The target is a bacterial TetR/AcrR family transcriptional regulator C-terminal domain-containing protein.

Target sequence: MSPDLLQLRRLVIGEVGRFPELAAVLYQRGPQRAIDEIRAMFQRLGANGRLPLDDPAAAAEWFNWLVMAAPLNRAMMLGDAAIPPEDDLRRHAAEAVRIFLTAFAPPTSP

Starting minibinder sequence: MSLEEYFEDQRRFYEAFDDLADEVDEDFEAEEGEDGPDRRRRRRRSVAEIILRMALILLAYFRALLRRARRRRRRR

In silico complex, binder last:
């Protein structure tokens, strides 16, 4: 991994030393591992013809950050008070999926 | 906080994705098995429903990590 990528992760977290356990999760394998699992699922759905994506790897990255960017950014900025209620997370997930499918997938059936 | 707690959260995350992948495979197999409609005639999951579950799995794991960090601060 290049030193520039490590430096960027530190800048995104702000002061790295304030939250070492969270920083370790974010830098080591959190986003990359999740994106790999999403990509594999998109490829599985694509093999069935149910989600024809031109670039499943790119779509997986967009989906991951569409879902995670706002909750993650709030947690980094607001700390412990930023843990959202479950209903808010469900609403956020539903909107993220609707936006993703509008942008990346044709309608499956009327 | 222990290493066991971290491994358990990570394990639950991957198990949830594995379970979803199995469900998708079952839906695909049911489509191929038209000769046995009664056996596999449960409601086919939509693409939107599957993708929503993926989003919820991601957010549940994230929320578990935040709850763990908050518990540590309370104990201090």
């Amino acid at each position: 991994m290049s030193p520039d990528l490590l430096q960027l992760r530190r800048l995104v977290i702000g002061e790295v030393g304030r939250f070492p356990e969270l920083a370790a999760v974010l830098y080591q394998r959190g986003p990359q591992r999740a994106i790999d699992e999403i990509r594999a699922m998109f490829q599985r759905l694509g093999a069935n013809g149910r989600l024809p994506l031109d670039d499943p790897a790119a779509a997986a990255e967009w989906f991951n950050w569409l879902v995670m960017a706002a909750p993650l950014n709030r947690a980094m900025m607001l700390g412990d008070a930023a843990i959202p209620p479950e209903d808010d997370l469900r609403r956020h997930a539903a909107e993220a999926v609707r936006i993703f499918l509008t942008a990346f997938a044709p309608p499956t059936s009327p | 906080m222990s290493l066991e707690e971290y491994f358990e959260d990570q394990r639950r995350f991957y198990e949830a994705f594995d379970d979803l992948a199995d469900e998708v495979d079952e839906d695909f197999e049911a489509e191929e098995g038209e000769d046995g409609p009664d056996r596999r005639r449960r409601r086919r999951r939509s693409v939107a429903e599957i993708i929503l579950r993926m989003a919820l799995i991601l957010l549940a794991y994230f929320r578990a990590l935040l709850r763990r960090a908050r518990r540590r601060r309370r104990r201090r």

All structures and binding effects described here are predicted by computation, and none has been measured in a laboratory.

In the first round, incorporating Y14H is predicted to leave affinity essentially unaltered. Tyr14, in the binder's first helix, hydrogen-bonds to the target's Arg33 and rests against both Arg33 and Glu37. Histidine gives up Arg33 and hydrogen-bonds to Glu37 instead, so one polar contact appears to stand in for another. The starting design remains the current lead.

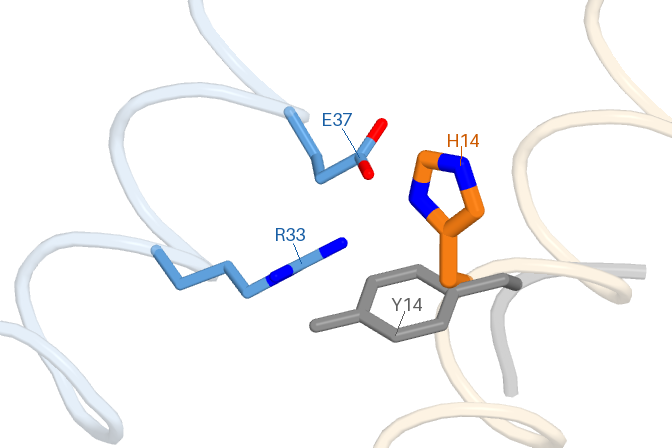
Y14H beside the target's Arg33 and Glu37, with the old side chain in gray, the new one in orange and target residues in blue. In every panel, a dashed line is a polar contact in that particular model; some don't hold up in repeat predictions, and the text doesn't count them.

With D25Q, the modelled complex seems about as tightly bound. Further along the first helix, Asp25 forms a salt bridge with the target's Arg44, and glutamine replaces it with a hydrogen bond. A neutral partner for this arginine seems to suffice, but the edit offers no advantage and is not kept.

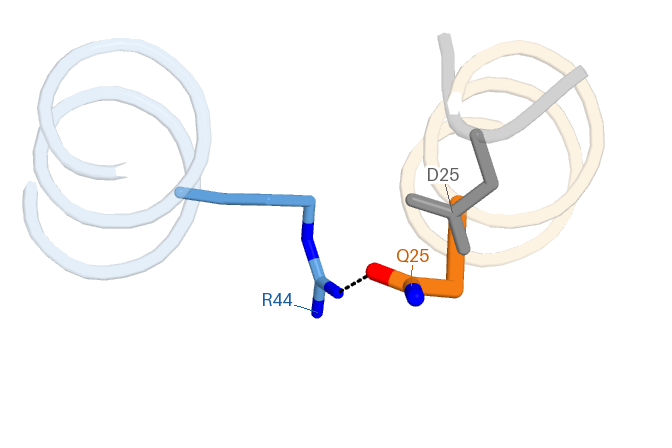
D25Q with the target's Arg44.

Were the binder to take on A21P, S46E, A55S and R70S together, the expected result would be a loss of binding. Pro21 loses the alanine's contact with the target's Arg44, and the binder's Asp25 loses its salt bridge there. In the second helix, Glu46 finds no steady partner, Ser55 puts a hydroxyl against the target's nonpolar Phe63 and Val67, and Ser70 trades arginine's packing on Asp80 and Ile83 for a hydrogen bond to Asp80. Several of these changes could be costly, and all are dropped.

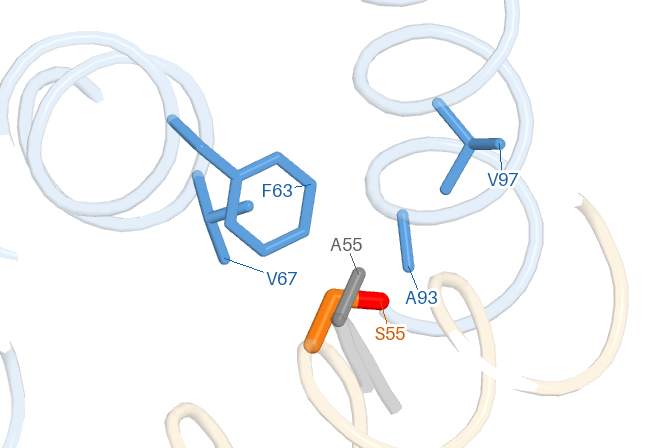
A55S among the target's Phe63, Val67, Ala93 and Val97.

The computed effect of A21W with R44Y is neutral. Tryptophan extends the first helix's contact from the target's Arg44 to Ala40 and Met41. Replacing the binder's own Arg44 removes a positive charge near the target's Arg50, but also the packing against it, and the tyrosine only grazes the target's Ala105. Added surface and relieved repulsion bring no net gain, so the current lead stands.

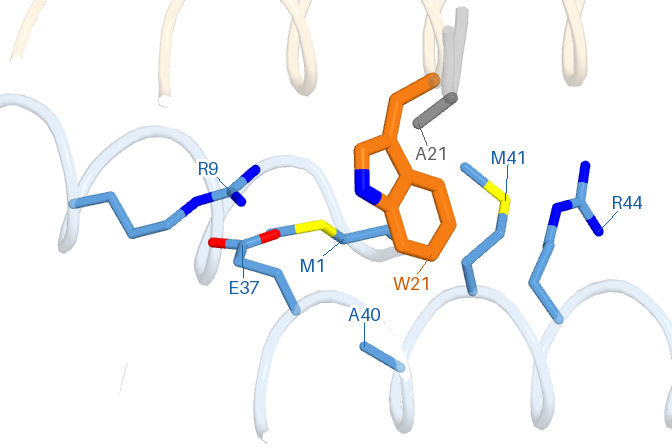
A21W near the target's Ala40, Met41 and Arg44, with the old binder laid onto the new pose.

L58P is predicted to strengthen binding to the target. Leu58, midway along the second helix, lies against the target's Ile38 and Val67, whereas proline contacts Met68. The binder's Ala55 shifts from the target's Ala93 to Phe63, and its Arg67 reaches Ile83. Proline usually disturbs a helix, and a small bend might seat this one better, but the contacts do not establish why it helps. This variant becomes the current lead.

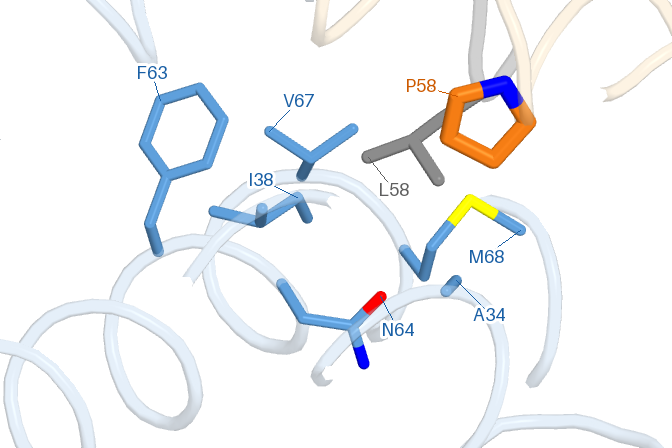
L58P with target residues including Ile38, Val67 and Met68.

The variant carrying Q10K and L66S, set against the current lead, is a weaker binder by prediction. Gln10, early in the first helix, hydrogen-bonds to the backbone of the target's Arg29 and lies along Arg33. Lysine loses both contacts and brings a positive charge toward these arginines. In the second helix, serine is too short to retain Leu66's hold on the target's Ala75 and Ile83. Either edit could be responsible, and neither is kept.

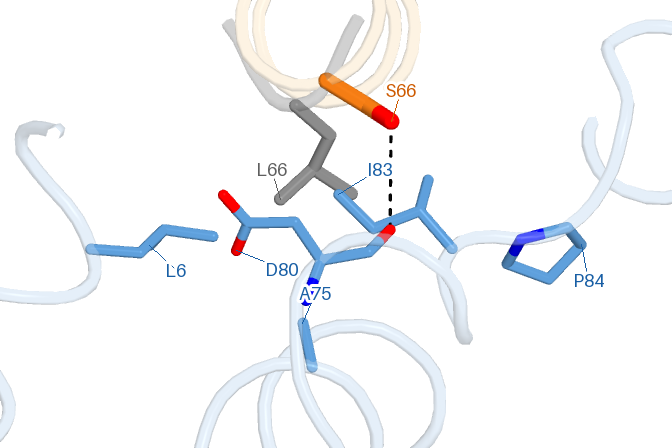
L66S near the target's Ala75, Asp80 and Ile83.

Incorporating Y14F, L52I, A55E and R72S is expected to reduce affinity sharply. The complex cannot be modelled with confidence, so only the old contacts offer clues. The binder's Tyr14 lies on the target's Arg33 and Ala34, Leu52 on Ala93, Ala94 and Val97, and Ala55 on Phe63 and Val67, while its Arg72 has no regular partner. Forcing a charged glutamate into the snug, nonpolar site of Ala55 is the likeliest cause, though it is not tested alone. The set is discarded.

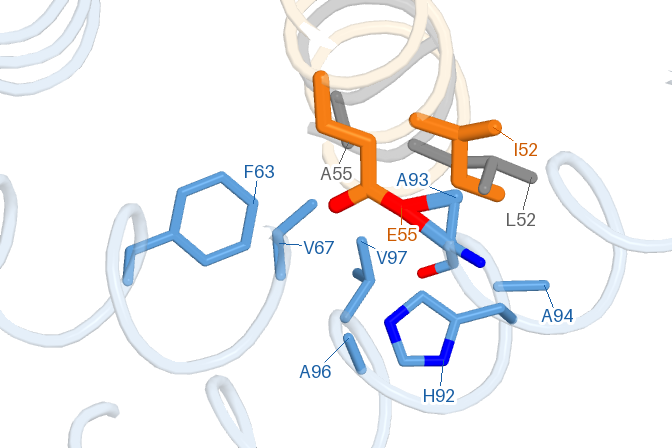
A55E and L52I with target residues including Phe63, Val67, Ala93 and Val97.

With F28L, V47W, R63Y and L66I, the predicted complex seems more loosely bound. The binder's Leu28 still meets the target's Asn48, and Trp47 spreads onto Leu45 and Leu101. However, Tyr63 lacks the arginine's hydrogen bond to the backbone of the target's Pro84, and Ile66 keeps Ile83 but loses Ala75. The binder's Ile51 and Leu52 also shed contacts. Extra bulk apparently fails to repay these losses, and the current lead is unchanged.

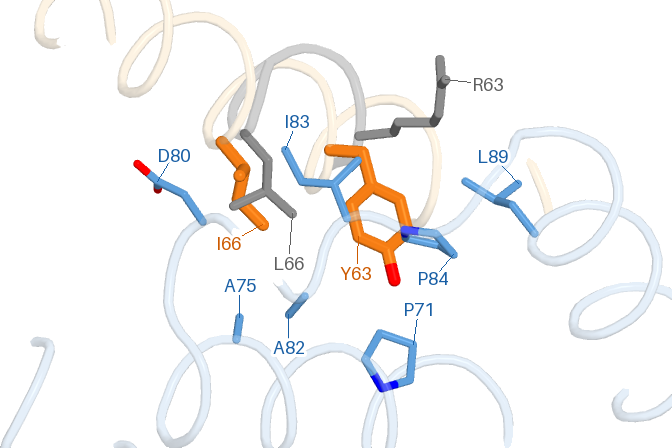
R63Y and L66I near the target's Ala75, Ile83, Pro84 and Leu89.

Were the binder to adopt V47I and A48L, the predicted result would be no real change in binding. Near the start of the second helix, Ile47 adds the target's Leu45 to valine's contact with Arg50. Leu48, like the alanine before it, merely brushes the target's Val97 and Leu101. This margin seems to accept larger side chains without rewarding them, and the pair is left behind.

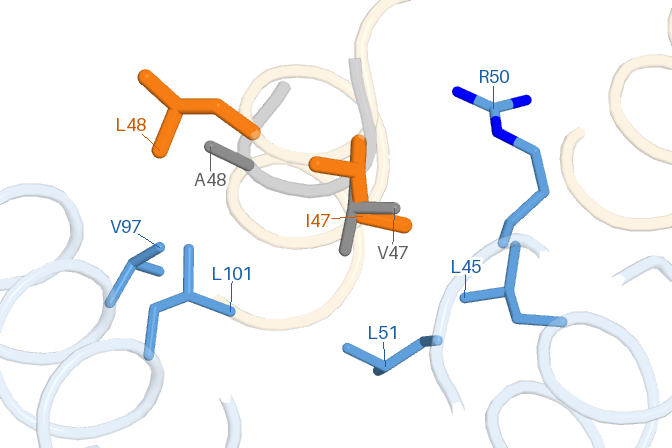
V47I and A48L beside the target's Leu45, Arg50, Val97 and Leu101.

The modelled effect of L3K, D25K, L52D and L56Q is detrimental, and the binder shifts its pose. Lys3 makes scarcely any contact, while Lys25 pairs with the target's Glu37 in place of Arg44. In the second helix, Asp52 and Gln56 surrender nearly all the packing that the leucines provide on the target's Arg90, Ala93, Ala94 and Val97. Polar groups probably suit this largely nonpolar stretch poorly, although the charge reversal at position 25 may contribute. None of the edits is carried forward.

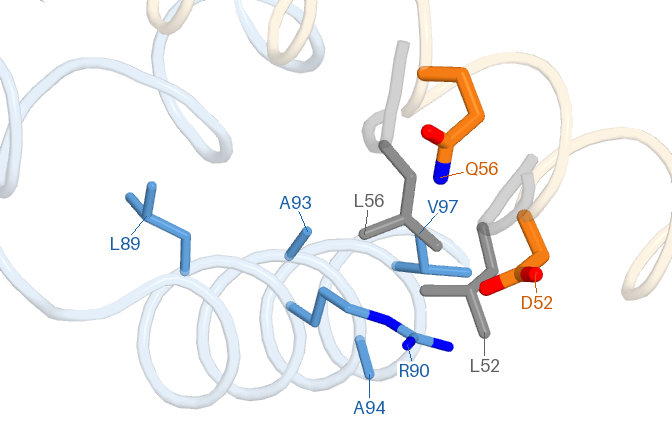
L52D and L56Q facing the target's Leu89, Arg90, Ala93, Ala94 and Val97.

D25N together with R73L is computed to weaken binding. Each removes a salt bridge: the binder's Asp25 with the target's Arg44, and its Arg73, late in the second helix, with Asp80. Both replacements only skim their former partners. Since glutamine is tolerated at position 25, suspicion falls on the loss of Arg73 or on asparagine's shorter reach. The pair is rejected.

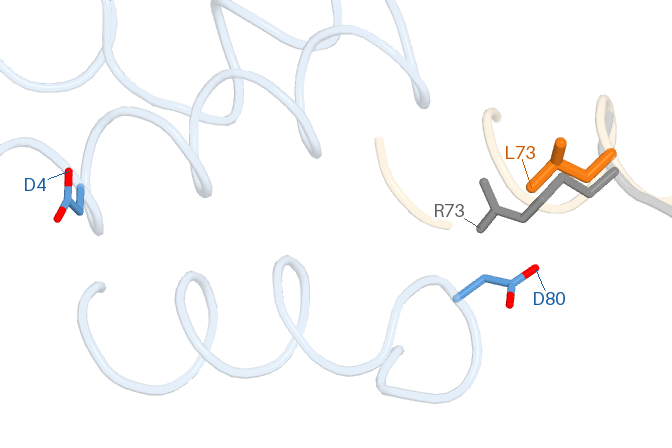
R73L with the target's Asp4 and Asp80.

The Q10E variant is an equivalent binder to the current lead in the prediction. Glutamate forms a salt bridge with the target's Arg29, replacing glutamine's backbone hydrogen bond there and its packing on Arg33. The charge suits the site, but the exchange seems roughly even, and the edit is not adopted in this round.

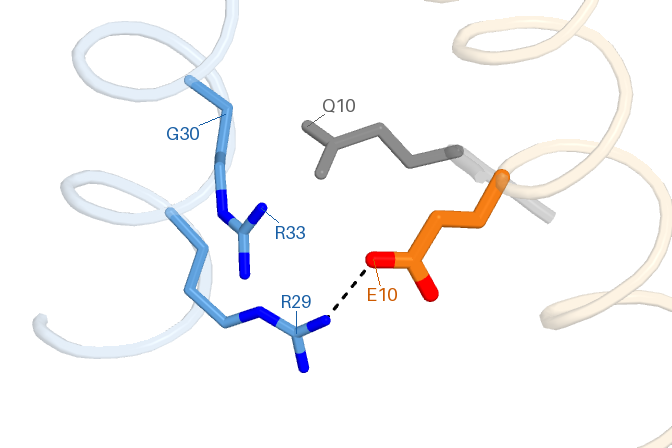
Q10E near the target's Arg29, Gly30 and Arg33.

Incorporating A21V and A48L is predicted to reduce affinity. Val21 touches the target's Met41 as well as Arg44, while the binder's Val24 moves from Arg44 to Met41. Leu48 again hardly reaches the target's Val97 and Leu101. Earlier neutral pairs included both A48L and the much larger A21W, so valine's branched shape, which helices disfavor, may matter more than its size. The contacts leave this unsettled, and the current lead stays.

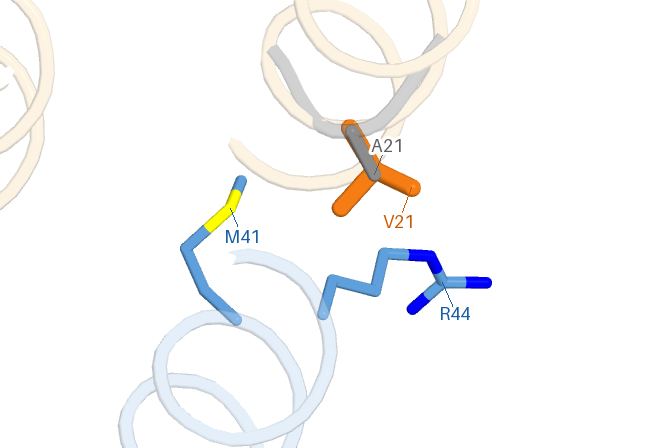
A21V against the target's Met41 and Arg44.

With R70A, the modelled complex seems less tightly bound. Arg70, toward the end of the second helix, lays its long side chain across the target's Asp80 and Ile83, and alanine can scarcely reach either. This single edit suggests that the arginine's reach is valuable, in keeping with the earlier loss that included R70S. Arg70 is retained.

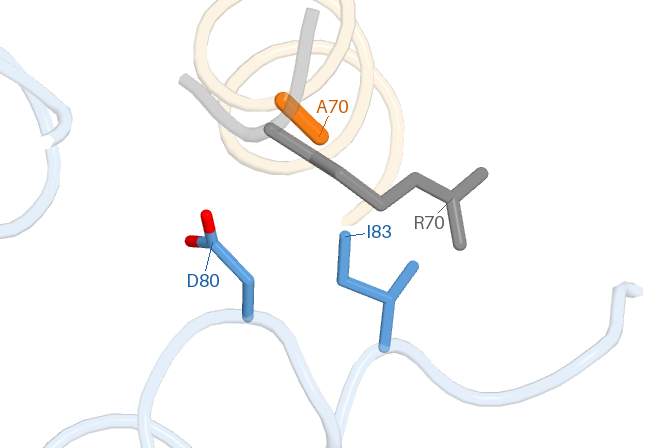
R70A with the target's Asp80 and Ile83.

Were the binder to take on L3Q, no appreciable change in binding would be expected. Position 3 lies at the start of the first helix, where neither leucine nor glutamine holds a lasting contact with the target. The current lead keeps its leucine.

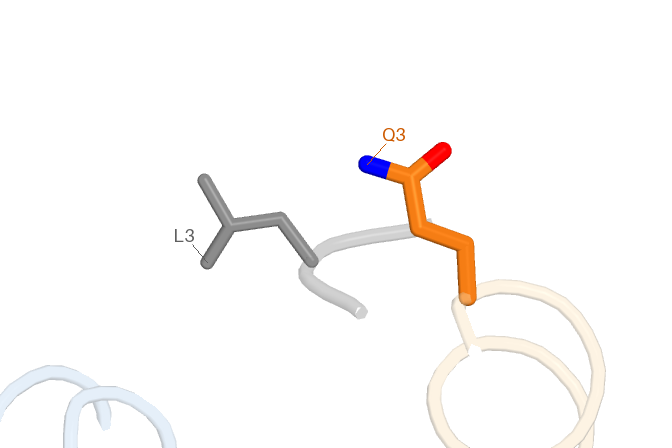
L3Q, with the old binder laid onto the new pose and no target residue close enough to draw.

The predicted effect of M54F with R67H is unfavorable. Met54, in the second helix, fits among the target's Ile38, Met41, Phe42 and Phe63, whereas phenylalanine retains only Met41. The binder's Leu20 and Ala21 lose contacts too. His67 preserves the arginine's contact with the target's Ile83, so the likelier fault is a rigid ring in a pocket suited to a flexible chain. Both edits are dropped.

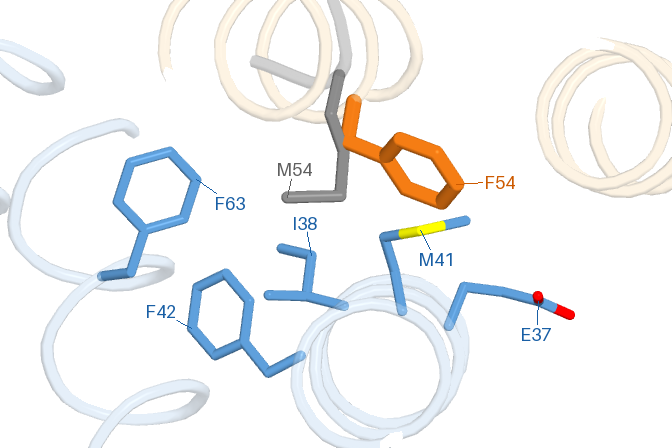
M54F among the target's Glu37, Ile38, Met41, Phe42 and Phe63.

Q10E combined with A60R is expected to strengthen binding. Glu10 now forms a salt bridge with the target's Arg33. In the second helix, Ala60 has no steady contact, but arginine reaches the target's Glu86 to form another bridge, despite the like charge of Arg90 nearby. Because Q10E alone is neutral, the gain probably comes from Arg60, by itself or in concert with Glu10. Both edits enter the current lead.

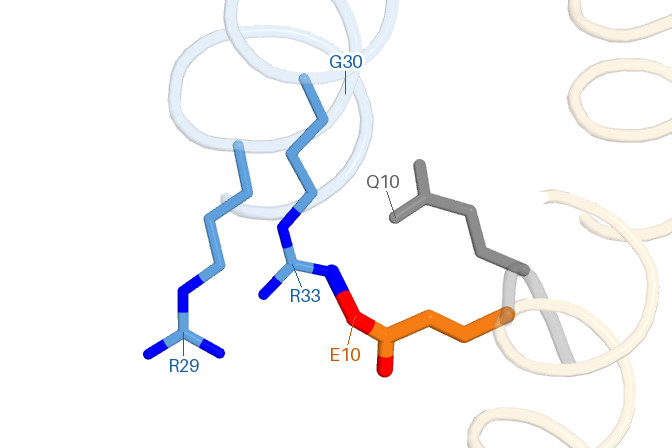
Q10E with the target's Arg29, Gly30 and Arg33.

The variant with Y14N, V24A, F28A and S46N, set against the current lead, is a stronger predicted binder. Asn14 keeps the hydrogen bond to the target's Arg33 without tyrosine's packing. Ala24 largely withdraws from the target's Arg44 and Leu45, Ala28 still meets Asn48, and Asn46, like serine, only brushes Arg50. Meanwhile, the binder's Glu31 gains a salt bridge with that Arg50, and its Arg43 hydrogen-bonds to the backbone of Gly49. Smaller side chains may let the binder settle against this target loop, though no single edit can be credited. The whole set is carried into the current lead.

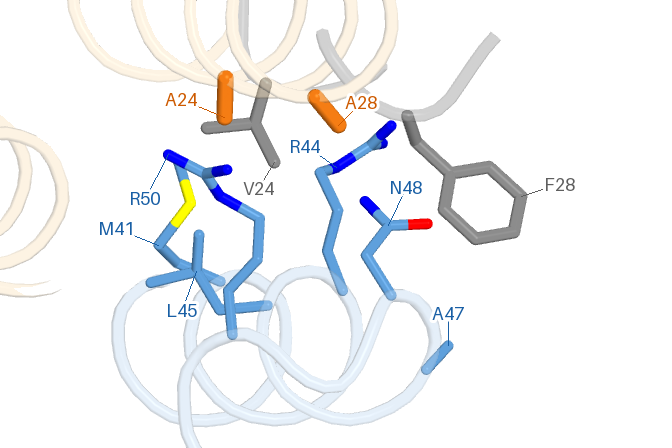
V24A and F28A near the target's Arg44, Leu45, Asn48 and Arg50.

Incorporating F62M is predicted to leave affinity about the same. Phe62, in the second helix, covers the target's Met68, Leu72 and Ala75, and methionine keeps these contacts while adding Pro71. A sizeable nonpolar side chain seems sufficient here, aromatic or not. The edit is not kept.

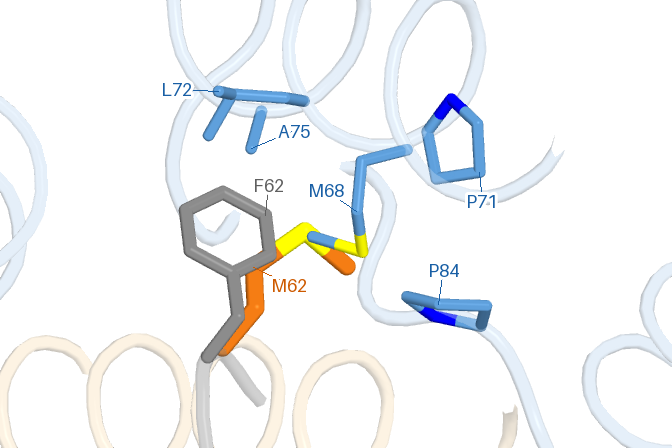
F62M beside the target's Met68, Pro71, Leu72 and Ala75.

The best design overall carries Q10E, Y14N, V24A, F28A, S46N, L58P and A60R. It is predicted to bind far better than the starting design, with a confidently modelled interface.

Final sequence: MSLEEYFEDERRFNEAFDDLADEADEDAEAEEGEDGPDRRRRRRRNVAEIILRMALIPLRYFRALLRRARRRRRRR

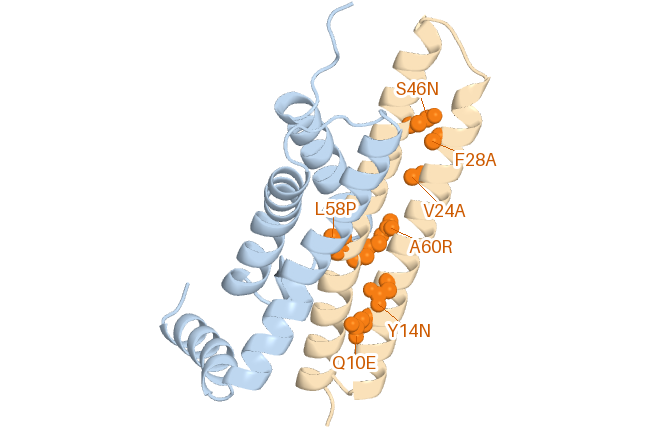
The whole final complex, with the target in pale blue, the binder in pale orange and the side chains that differ from the start as orange spheres.

Against this target, the predictions favor a nonpolar face on the binder's second helix. Ile51 and flexible Met54 meet the target's Phe42 and Phe63, small Ala55 sits against Phe63 and Val67, and Leu52 and Leu56 cover the surface around Ala93. The binder's Leu59, a phenylalanine or methionine at 62, and Leu66 extend this face toward the target's Met68, Ala75 and Ile83. Proline is preferred to leucine at binder position 58, for reasons that remain uncertain.

Around this core, the predictions favor complementary charges: binder arginines at 60 and 63 toward the target's Glu86 and at 70 and 73 toward Asp80, and acidic residues at 27 and 31 toward Arg50. Glutamine serves about as well as an acid at binder positions 10 and 25, and the best design has small residues at 24 and 28. The changes to avoid, mostly inferred from combined edits, are polar or charged groups at 52, 55 and 56, a rigid ring at 54, lysine facing the target's arginines, and short side chains at 66 and 70.